Client: Which surface of the target, a transcriptional repressor from Chloroflexota, does this minibinder cover?

Target sequence: MIELATAGADFTVDDLWQSLRQKEPRLGRATVYRSVEILVNAGLLDRIEFADGRHHYRICGERHHHHLTCTQCHRVVEVDICLPAEQFKAIGQQTGFAIEGHSITLFGRCARCTAHR

Starting binder: SLEEPLRRLERTVEEFDKENPGGPAEGEIAIERLKDKDGRPYFKITVTMRRNGKERVVVLYVSQSDLLVAVTSAVFMLKKLKESQAKNQ

Here is the predicted structure of the unmutated complex.
Amino acid sequence: MIELATAGADFTVDDLWQSLRQKEPRLGRATVYRSVEILVNAGLLDRIEFADGRHHYRICGERHHHHLTCTQCHRVVEVDICLPAEQFKAIGQQTGFAIEGHSITLFGRCARCTAHR
Amino acid sequence: SLEEPLRRLERTVEEFDKENPGGPAEGEIAIERLKDKDGRPYFKITVTMRRNGKERVVVLYVSQSDLLVAVTSAVFMLKKLKESQAKNQ
């Protein structure tokens, strides 16, 4: 059951299901949804919502994955941005909060859209 | 390769089902990220099955490229265990 799911590009559950069922025809879509859910909850897949109503997924590393979205062509790229832990500690001390997580979303125009006249 | 570890998992699930018939089964999948000496990620997948106070654990170590297939296979096999128990009642 070796599949293309490790390519590093984003994919949908249907893409994964069709790829996997070639080796295991009894594999139901619900099983694939469950496995994707497990991986998202474990921080090993990143769920990306698109306007078409489908969720796309990417394999992610141990680091926080943040997204940069082109405001013109809507291309999404993954960025590996880390804020220093000292900053979160300082914010927690200043506000009295126990900081439990964060998320960063950036918006801009990609190089193609900026370079294209 | 992933073929042998998955075959071992499947056999273990089948043996557990046969040795512990009747009653509801539970299954859990835990995933732990590890790094080898070169800093490359690999994953420890712990599959736990339980029925009638009995427990069986299978551990798989897989690469990042095999992670999706391994987890999907484990979910599939645990689902079969749960469905088999429902039919045997």
């Amino acid at each position: 059951m070796i599949e293309l799911a490790t390519a590093g590009a984003d994919f949908t559950v249907d893409d994964l299901w069709q790829s996997l069922r070639q080796k295991e025809p009894r594999l139901g879509r619900a099983t694939v949804y469950r496995s994707v859910e497990i991986l998202v909850n474990a921080g090993l897949l990143d769920r990306i919502e698109f306007a078409d109503g489908r969720h796309h997924y990417r394999i992610c590393g141990e680091r926080h994955h943040h997204h940069l979205t082109c405001t013109q062509c809507h291309r999404v790229v993954e960025v590996d941005i880390c804020l220093p832990a000292e900053q979160f500690k300082a914010i927690g001390q200043q506000t009295g909060f126990a900081i439990e997580g964060h998320s960063i979303t950036l918006f801009g125009r990609c190089a193609r859209c900026t370079a294209h006249r | 390769s992933l073929e042998e570890p998955l075959r071992r998992l499947e056999r273990t699930v089948e043996e557990f089902d046969k040795e512990n018939p009747g009653g509801p089964a539970e299954g859990e999948i835990a995933i732990e990220r590890l790094k080898d000496k070169d800093g490359r990620p690999y994953f420890k997948i712990t599959v736990t099955m339980r029925r009638n106070g009995k427990e069986r654990v299978v551990v798989l170590y897989v690469s990042q490229s095999d992670l999706l297939v391994a987890v999907t296979s484990a979910v599939f096999m645990l689902k079969k265990l749960k469905e088999s128990q429902a039919k045997n009642q």

Consultant: It covers a largely helical, hydrophobic patch that includes the target's Leu16, Leu20 and Leu39, with Glu24, Arg26 and Arg34 nearby. The binder's second helix supplies most of the contact. The structures and every effect on binding are computational judgments from a structure prediction model, not measurements.

Client: Each step is compared with the baseline, the best binder so far. What does swapping aspartate 66 to threonine do?

Consultant: Predicted binding is essentially unchanged. Although the position lies on the second helix, neither side chain keeps a steady hold on the target. Asp66 stays.

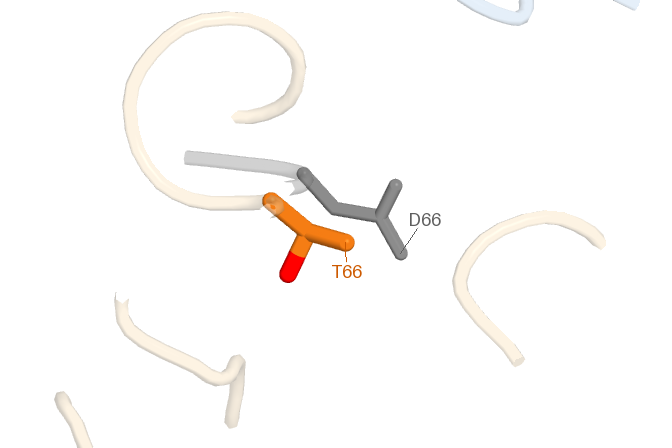
Aspartate 66 to threonine, with the old side chain gray and the new one orange; target residues, otherwise blue, are too distant to appear. Throughout, dashed lines are the polar contacts of just the one model drawn; a bond that most other predictions lack is treated as absent in the text.

Client: What about serine 73 to methionine, on the same helix?

Consultant: Predicted affinity rises. Serine has no lasting target contact, whereas the longer methionine reaches the target's Glu24, and the binder's Thr72 also settles against target Ser35. The added packing probably accounts for the gain, and Met73 enters the baseline.

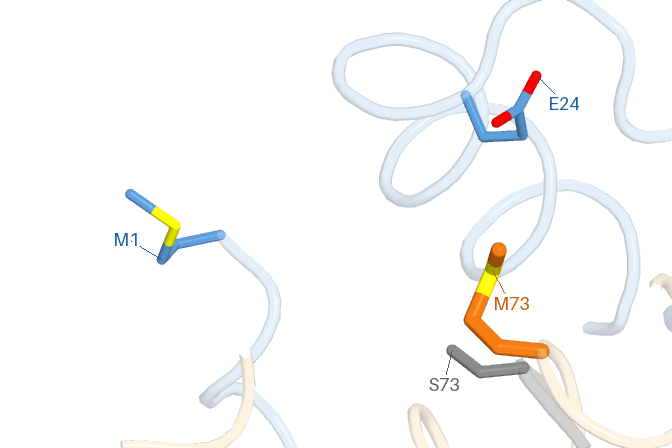
Serine 73 to methionine, beside target Met1 and Glu24.

Client: And threonine 72 to isoleucine together with lysine 79 to glutamate?

Consultant: This design is predicted to bind more tightly, and both swaps carry forward. Ile72 gives up threonine's hydrogen bond to target Ser35, but keeps its packing and adds target Leu16, suiting the greasy surroundings. Further along the helix, Lys79 only grazes target Thr31, while Glu79 hydrogen-bonds to it and forms a salt bridge with target Arg34. Either swap could help, and this step cannot separate them.

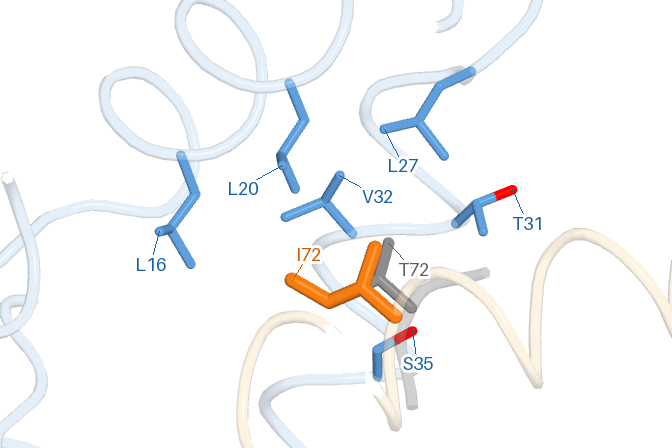
Threonine 72 to isoleucine, among target Leu16, Leu20, Leu27, Val32 and Ser35.

Client: How does phenylalanine 76 to isoleucine fare?

Consultant: Predicted affinity falls sharply. The ring spreads from the second helix across the target's Glu24, Arg26 and Leu27, while isoleucine reaches only Leu27. The binder's Ile72 also loses touch with that leucine. This target loop seems to need a broad side chain, so Phe76 stays.

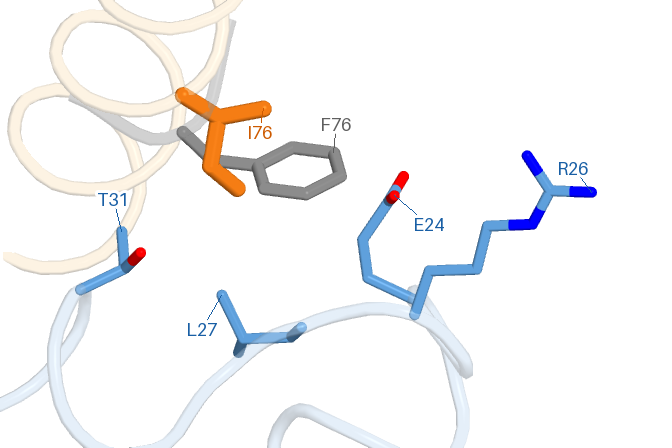
Phenylalanine 76 to isoleucine, with target Glu24, Arg26 and Leu27.

Client: What happens with leucine 68 to methionine?

Consultant: Predicted binding is reduced, and Leu68 remains. From the second helix, leucine rests against the target's Phe11 and Leu16. Methionine keeps these and adds target Leu39 and Ile59, so the contacts alone don't explain the loss. Ordering a more flexible side chain may carry a cost.

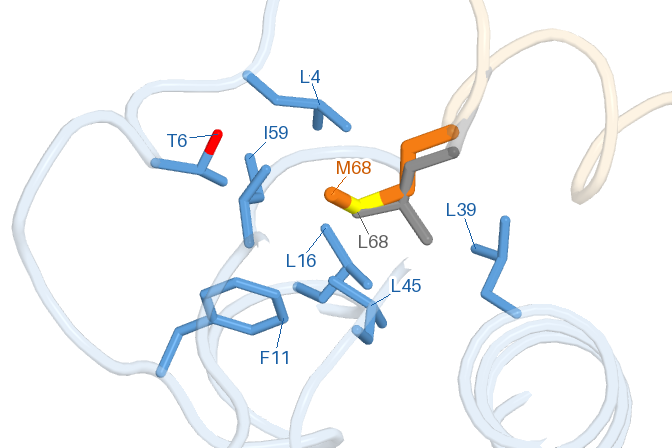
Leucine 68 to methionine, among target Phe11, Leu16, Leu39 and Ile59.

Client: Suppose we pair arginine 7 to aspartate with valine 69 to serine?

Consultant: Predicted affinity is lower, so neither is kept. Position 7, on the first helix, has no stable target contact either way. On the second, Val69 leans on the target's Ile2, which the small, polar serine hardly reaches. Lost hydrophobic contact is a plausible cause, though the charge reversal may contribute.

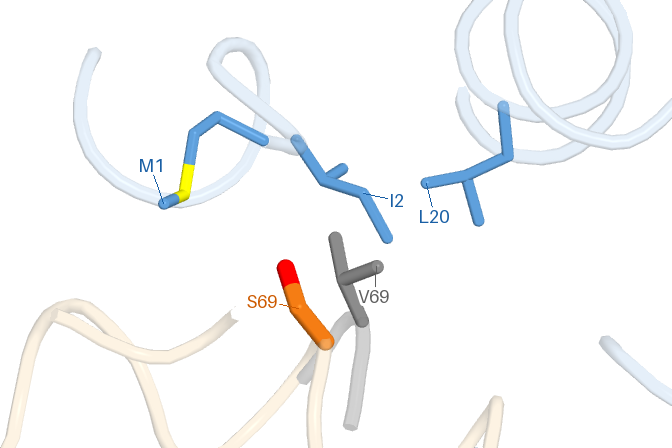
Valine 69 to serine, near target Met1, Ile2 and Leu20.

Client: What does valine 71 to leucine give?

Consultant: It is predicted to bind far more weakly and is dropped. Valine, in the middle of the second helix, touches the target's Leu39, and leucine extends to Ser35 and Ile38 as well. Meanwhile, binder Leu68 gains target Leu39 and binder Val69 loses target Ile2. Leucine's shape may shift how the helix sits, but the contacts don't clearly explain so large a loss.

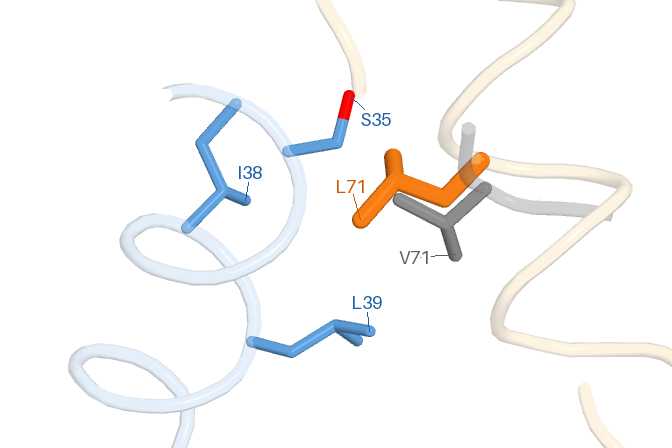
Valine 71 to leucine, facing target Ser35, Ile38 and Leu39.

Client: How about leucine 67 to alanine with glutamate 79 to aspartate?

Consultant: Predicted affinity holds about level, so the baseline stands. Ala67 keeps target Leu44 but loses Leu39, and nearby packing rearranges, with binder Leu68 trading target Phe11 and Leu16 for Leu45. Asp79 packs less than glutamate, yet preserves the hydrogen bond to target Thr31 and the salt bridge to Arg34, suggesting that either acid can serve.

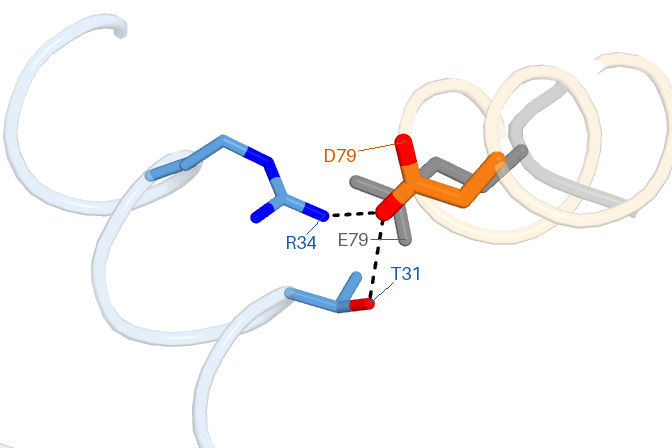
Glutamate 79 to aspartate, with target Thr31 and Arg34.

Client: And glutamate 3 to tyrosine with glutamate 79 to tryptophan?

Consultant: Predicted affinity falls, and both swaps are left behind. Position 3, on the first helix, makes no steady target contact before or after. Trp79 merely brushes target Thr31, giving up the hydrogen bond and the salt bridge, although binder Val75 now meets target Arg34. Losing the acid at 79 is the likelier cause, but it isn't isolated here.

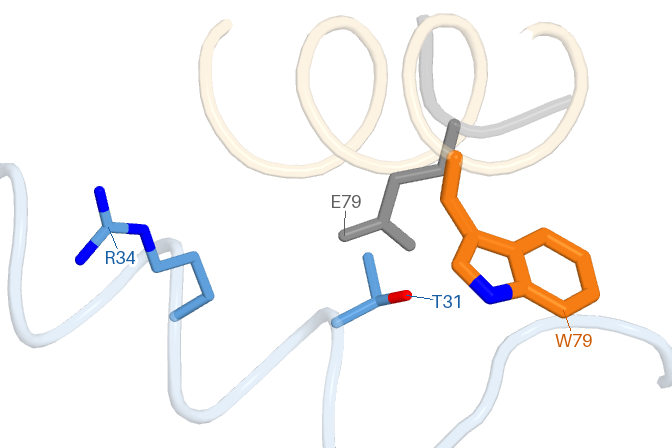
Glutamate 79 to tryptophan, with target Thr31 and Arg34.

Client: What comes of glutamate 3 to aspartate plus leucine 68 to histidine?

Consultant: Predicted binding is greatly reduced, so neither is adopted. Asp3 gains a salt bridge with target Lys23. His68 keeps target Leu16 but exchanges Phe11 for Ile59, and binder Val69 comes away from target Ile2. A polar ring in a hydrophobic pocket probably costs more than the new charge pair returns, though the swaps arrive together.

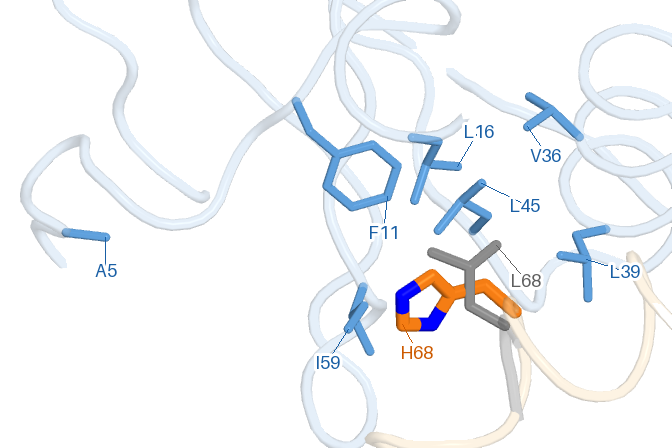
Leucine 68 to histidine, among target Phe11, Leu16, Leu39 and Ile59.

Client: What does valine 71 to histidine do?

Consultant: Predicted affinity is higher, and His71 joins the baseline. It keeps valine's contact with target Leu39, adds Ile38 and Ser35, and hydrogen-bonds to that serine. Hydrogen bonds also appear from binder Gln64 to the backbone of target Cys60, and from the backbone of binder Ile72 to Ser35, while binder Phe43 and Leu67 lose some packing. Since leucine reaches the same target residues and fares badly, the flat ring or its polarity may be what helps.

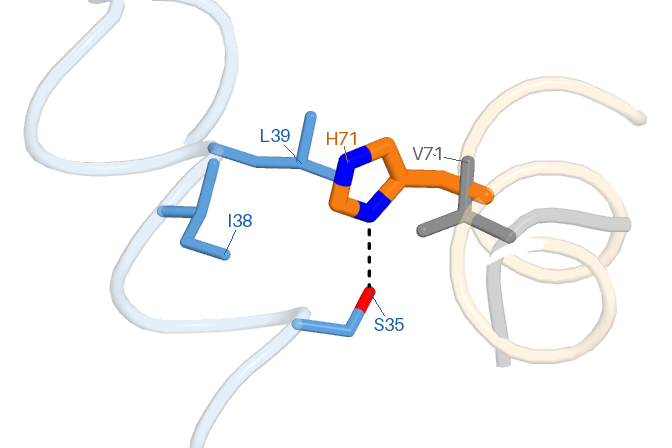
Valine 71 to histidine, facing target Ser35, Ile38 and Leu39.

Client: On this baseline, how does phenylalanine 76 to isoleucine turn out?

Consultant: Again, predicted affinity is far lower, and Phe76 stays. Isoleucine touches target Glu24 and Leu27 this time but still misses Arg26. The binder's Glu10 loses its salt bridge to that arginine, and binder Ile72 loses Leu27, so the ring may also support neighbouring contacts.

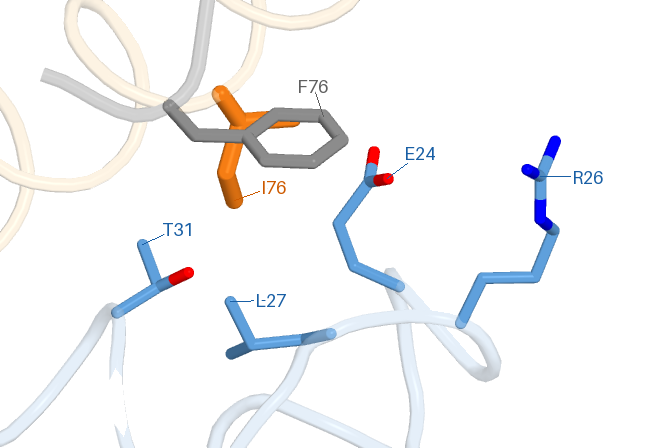
Phenylalanine 76 to isoleucine, beside target Glu24, Arg26, Leu27 and Thr31.

Client: What about glutamine 64 to methionine?

Consultant: There is no clear change in predicted binding, so Gln64 is retained. Both side chains, early in the second helix, lie against target Ile59. Methionine forfeits the hydrogen bond to target Cys60, while binder Phe43 regains target Leu44. That bond appears dispensable or readily offset.

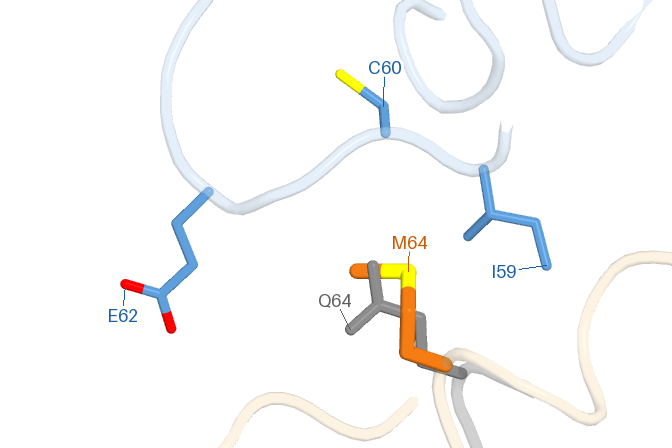
Glutamine 64 to methionine, near target Ile59, Cys60 and Glu62.

Client: And leucine 68 to phenylalanine?

Consultant: That variant is predicted to bind much more weakly, and Leu68 stays. The ring keeps target Phe11 and reaches Leu4, Leu39, Leu45 and Ile59, but loses Leu16. Taken with methionine and histidine, this suggests that the pocket favors leucine's particular shape over a wider reach.

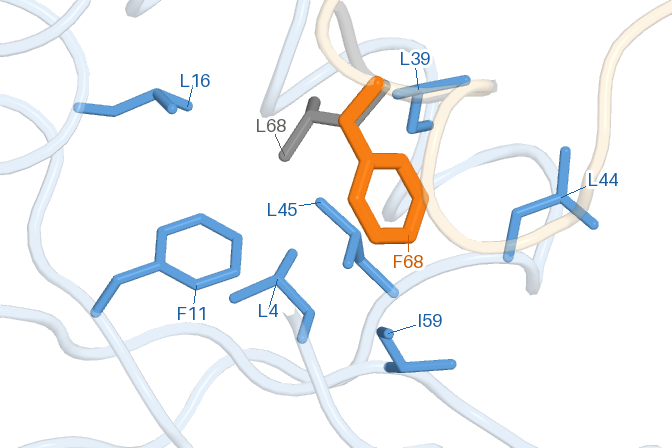
Leucine 68 to phenylalanine, among target Leu4, Phe11, Leu16, Leu39, Leu45 and Ile59.

Client: How does isoleucine 72 to methionine with lysine 80 to glutamine compare?

Consultant: Predicted affinity falls steeply, and neither swap is kept. Met72 holds most of isoleucine's contacts but loses target Leu27. Gln80 removes a positive charge close to target Arg26 and scarcely touches it. Easing that repulsion would normally help, which points toward a poorer fit at 72, though the pairing leaves this uncertain.

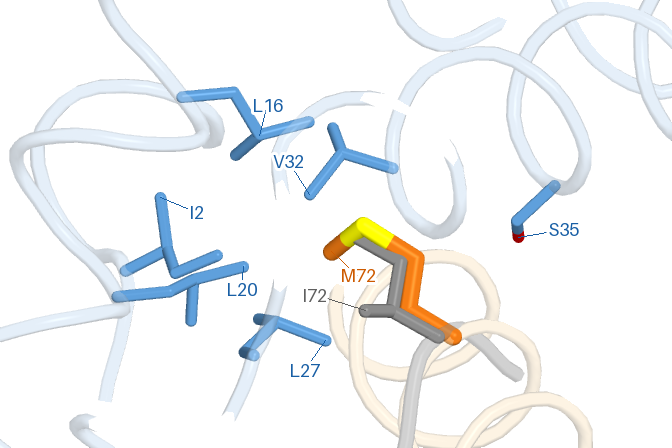
Isoleucine 72 to methionine, among target Leu16, Leu20, Leu27, Val32 and Ser35.

Client: What happens with histidine 71 to phenylalanine?

Consultant: Predicted binding is about the same, so His71 remains. Phenylalanine covers the same target residues, Ser35, Ile38 and Leu39, but the hydrogen bonds to Ser35 from binder positions 71 and 72 disappear. A flat aromatic ring therefore seems to matter more than those bonds.

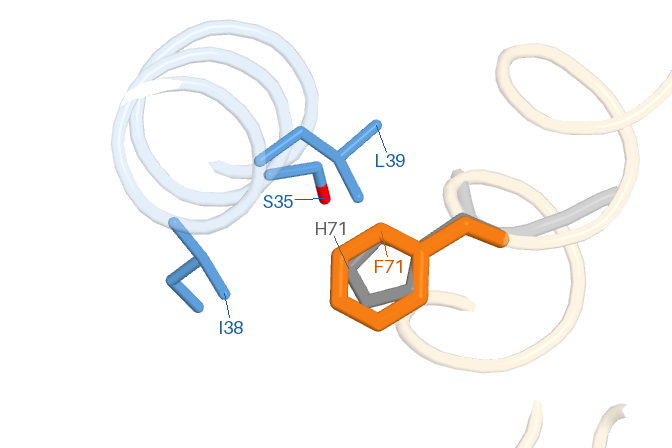
Histidine 71 to phenylalanine, facing target Ser35, Ile38 and Leu39.

Client: And phenylalanine 76 to valine?

Consultant: Predicted binding is strongly reduced, leaving the baseline as it is. Valine retains only target Glu24, losing Arg26 and Leu27, and binder Glu10 again loses its salt bridge. As with isoleucine, a smaller branched side chain appears unable to span the loop.

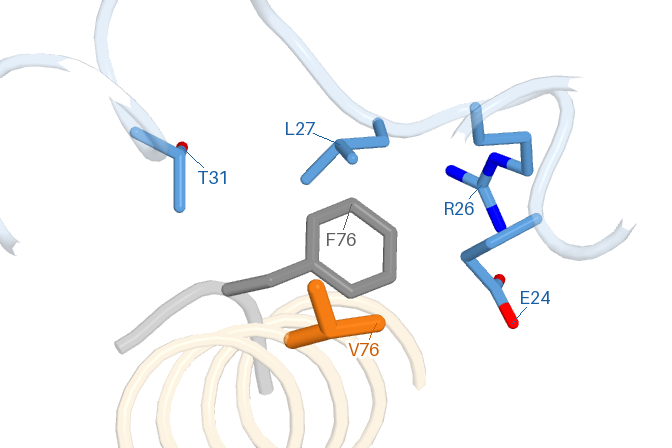
Phenylalanine 76 to valine, with target Glu24, Arg26 and Leu27.

Client: Which design comes out best overall?

Consultant: The one combining valine 71 to histidine, threonine 72 to isoleucine, serine 73 to methionine and lysine 79 to glutamate. Its predicted affinity is far higher than the starting binder's, and its interface is modelled with confidence.

Its sequence is: SLEEPLRRLERTVEEFDKENPGGPAEGEIAIERLKDKDGRPYFKITVTMRRNGKERVVVLYVSQSDLLVAHIMAVFMLEKLKESQAKNQ

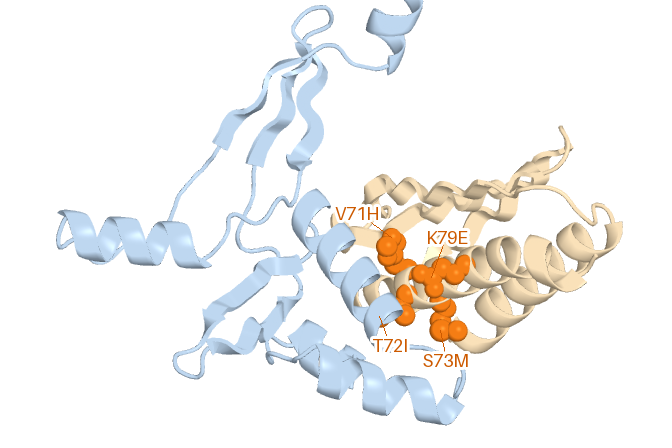
The whole final complex, with the target pale blue, the binder pale orange and side chains that differ from the start as orange spheres.

Client: So what does this target want from a binder?

Consultant: The predictions favor a helix with closely fitted hydrophobic side chains at its centre. On the binder, that means leucine at 68 against target Phe11 and Leu16, a flat ring such as histidine or phenylalanine at 71, methionine at 73 reaching target Glu24, and phenylalanine at 76 across the target's loop. They also favor isoleucine at 72 and an acid at 79 facing target Thr31 and Arg34, and probably valine at 69, although that evidence comes from paired swaps. Binder positions 64, 66 and 67 look more tolerant.

They argue against methionine, histidine or phenylalanine at 68, leucine at 71 and smaller branched residues at 76, and less directly against serine at 69, methionine at 72 and tryptophan at 79. Touching more of this surface does not reliably raise predicted affinity; the side chain's shape apparently has to suit its site.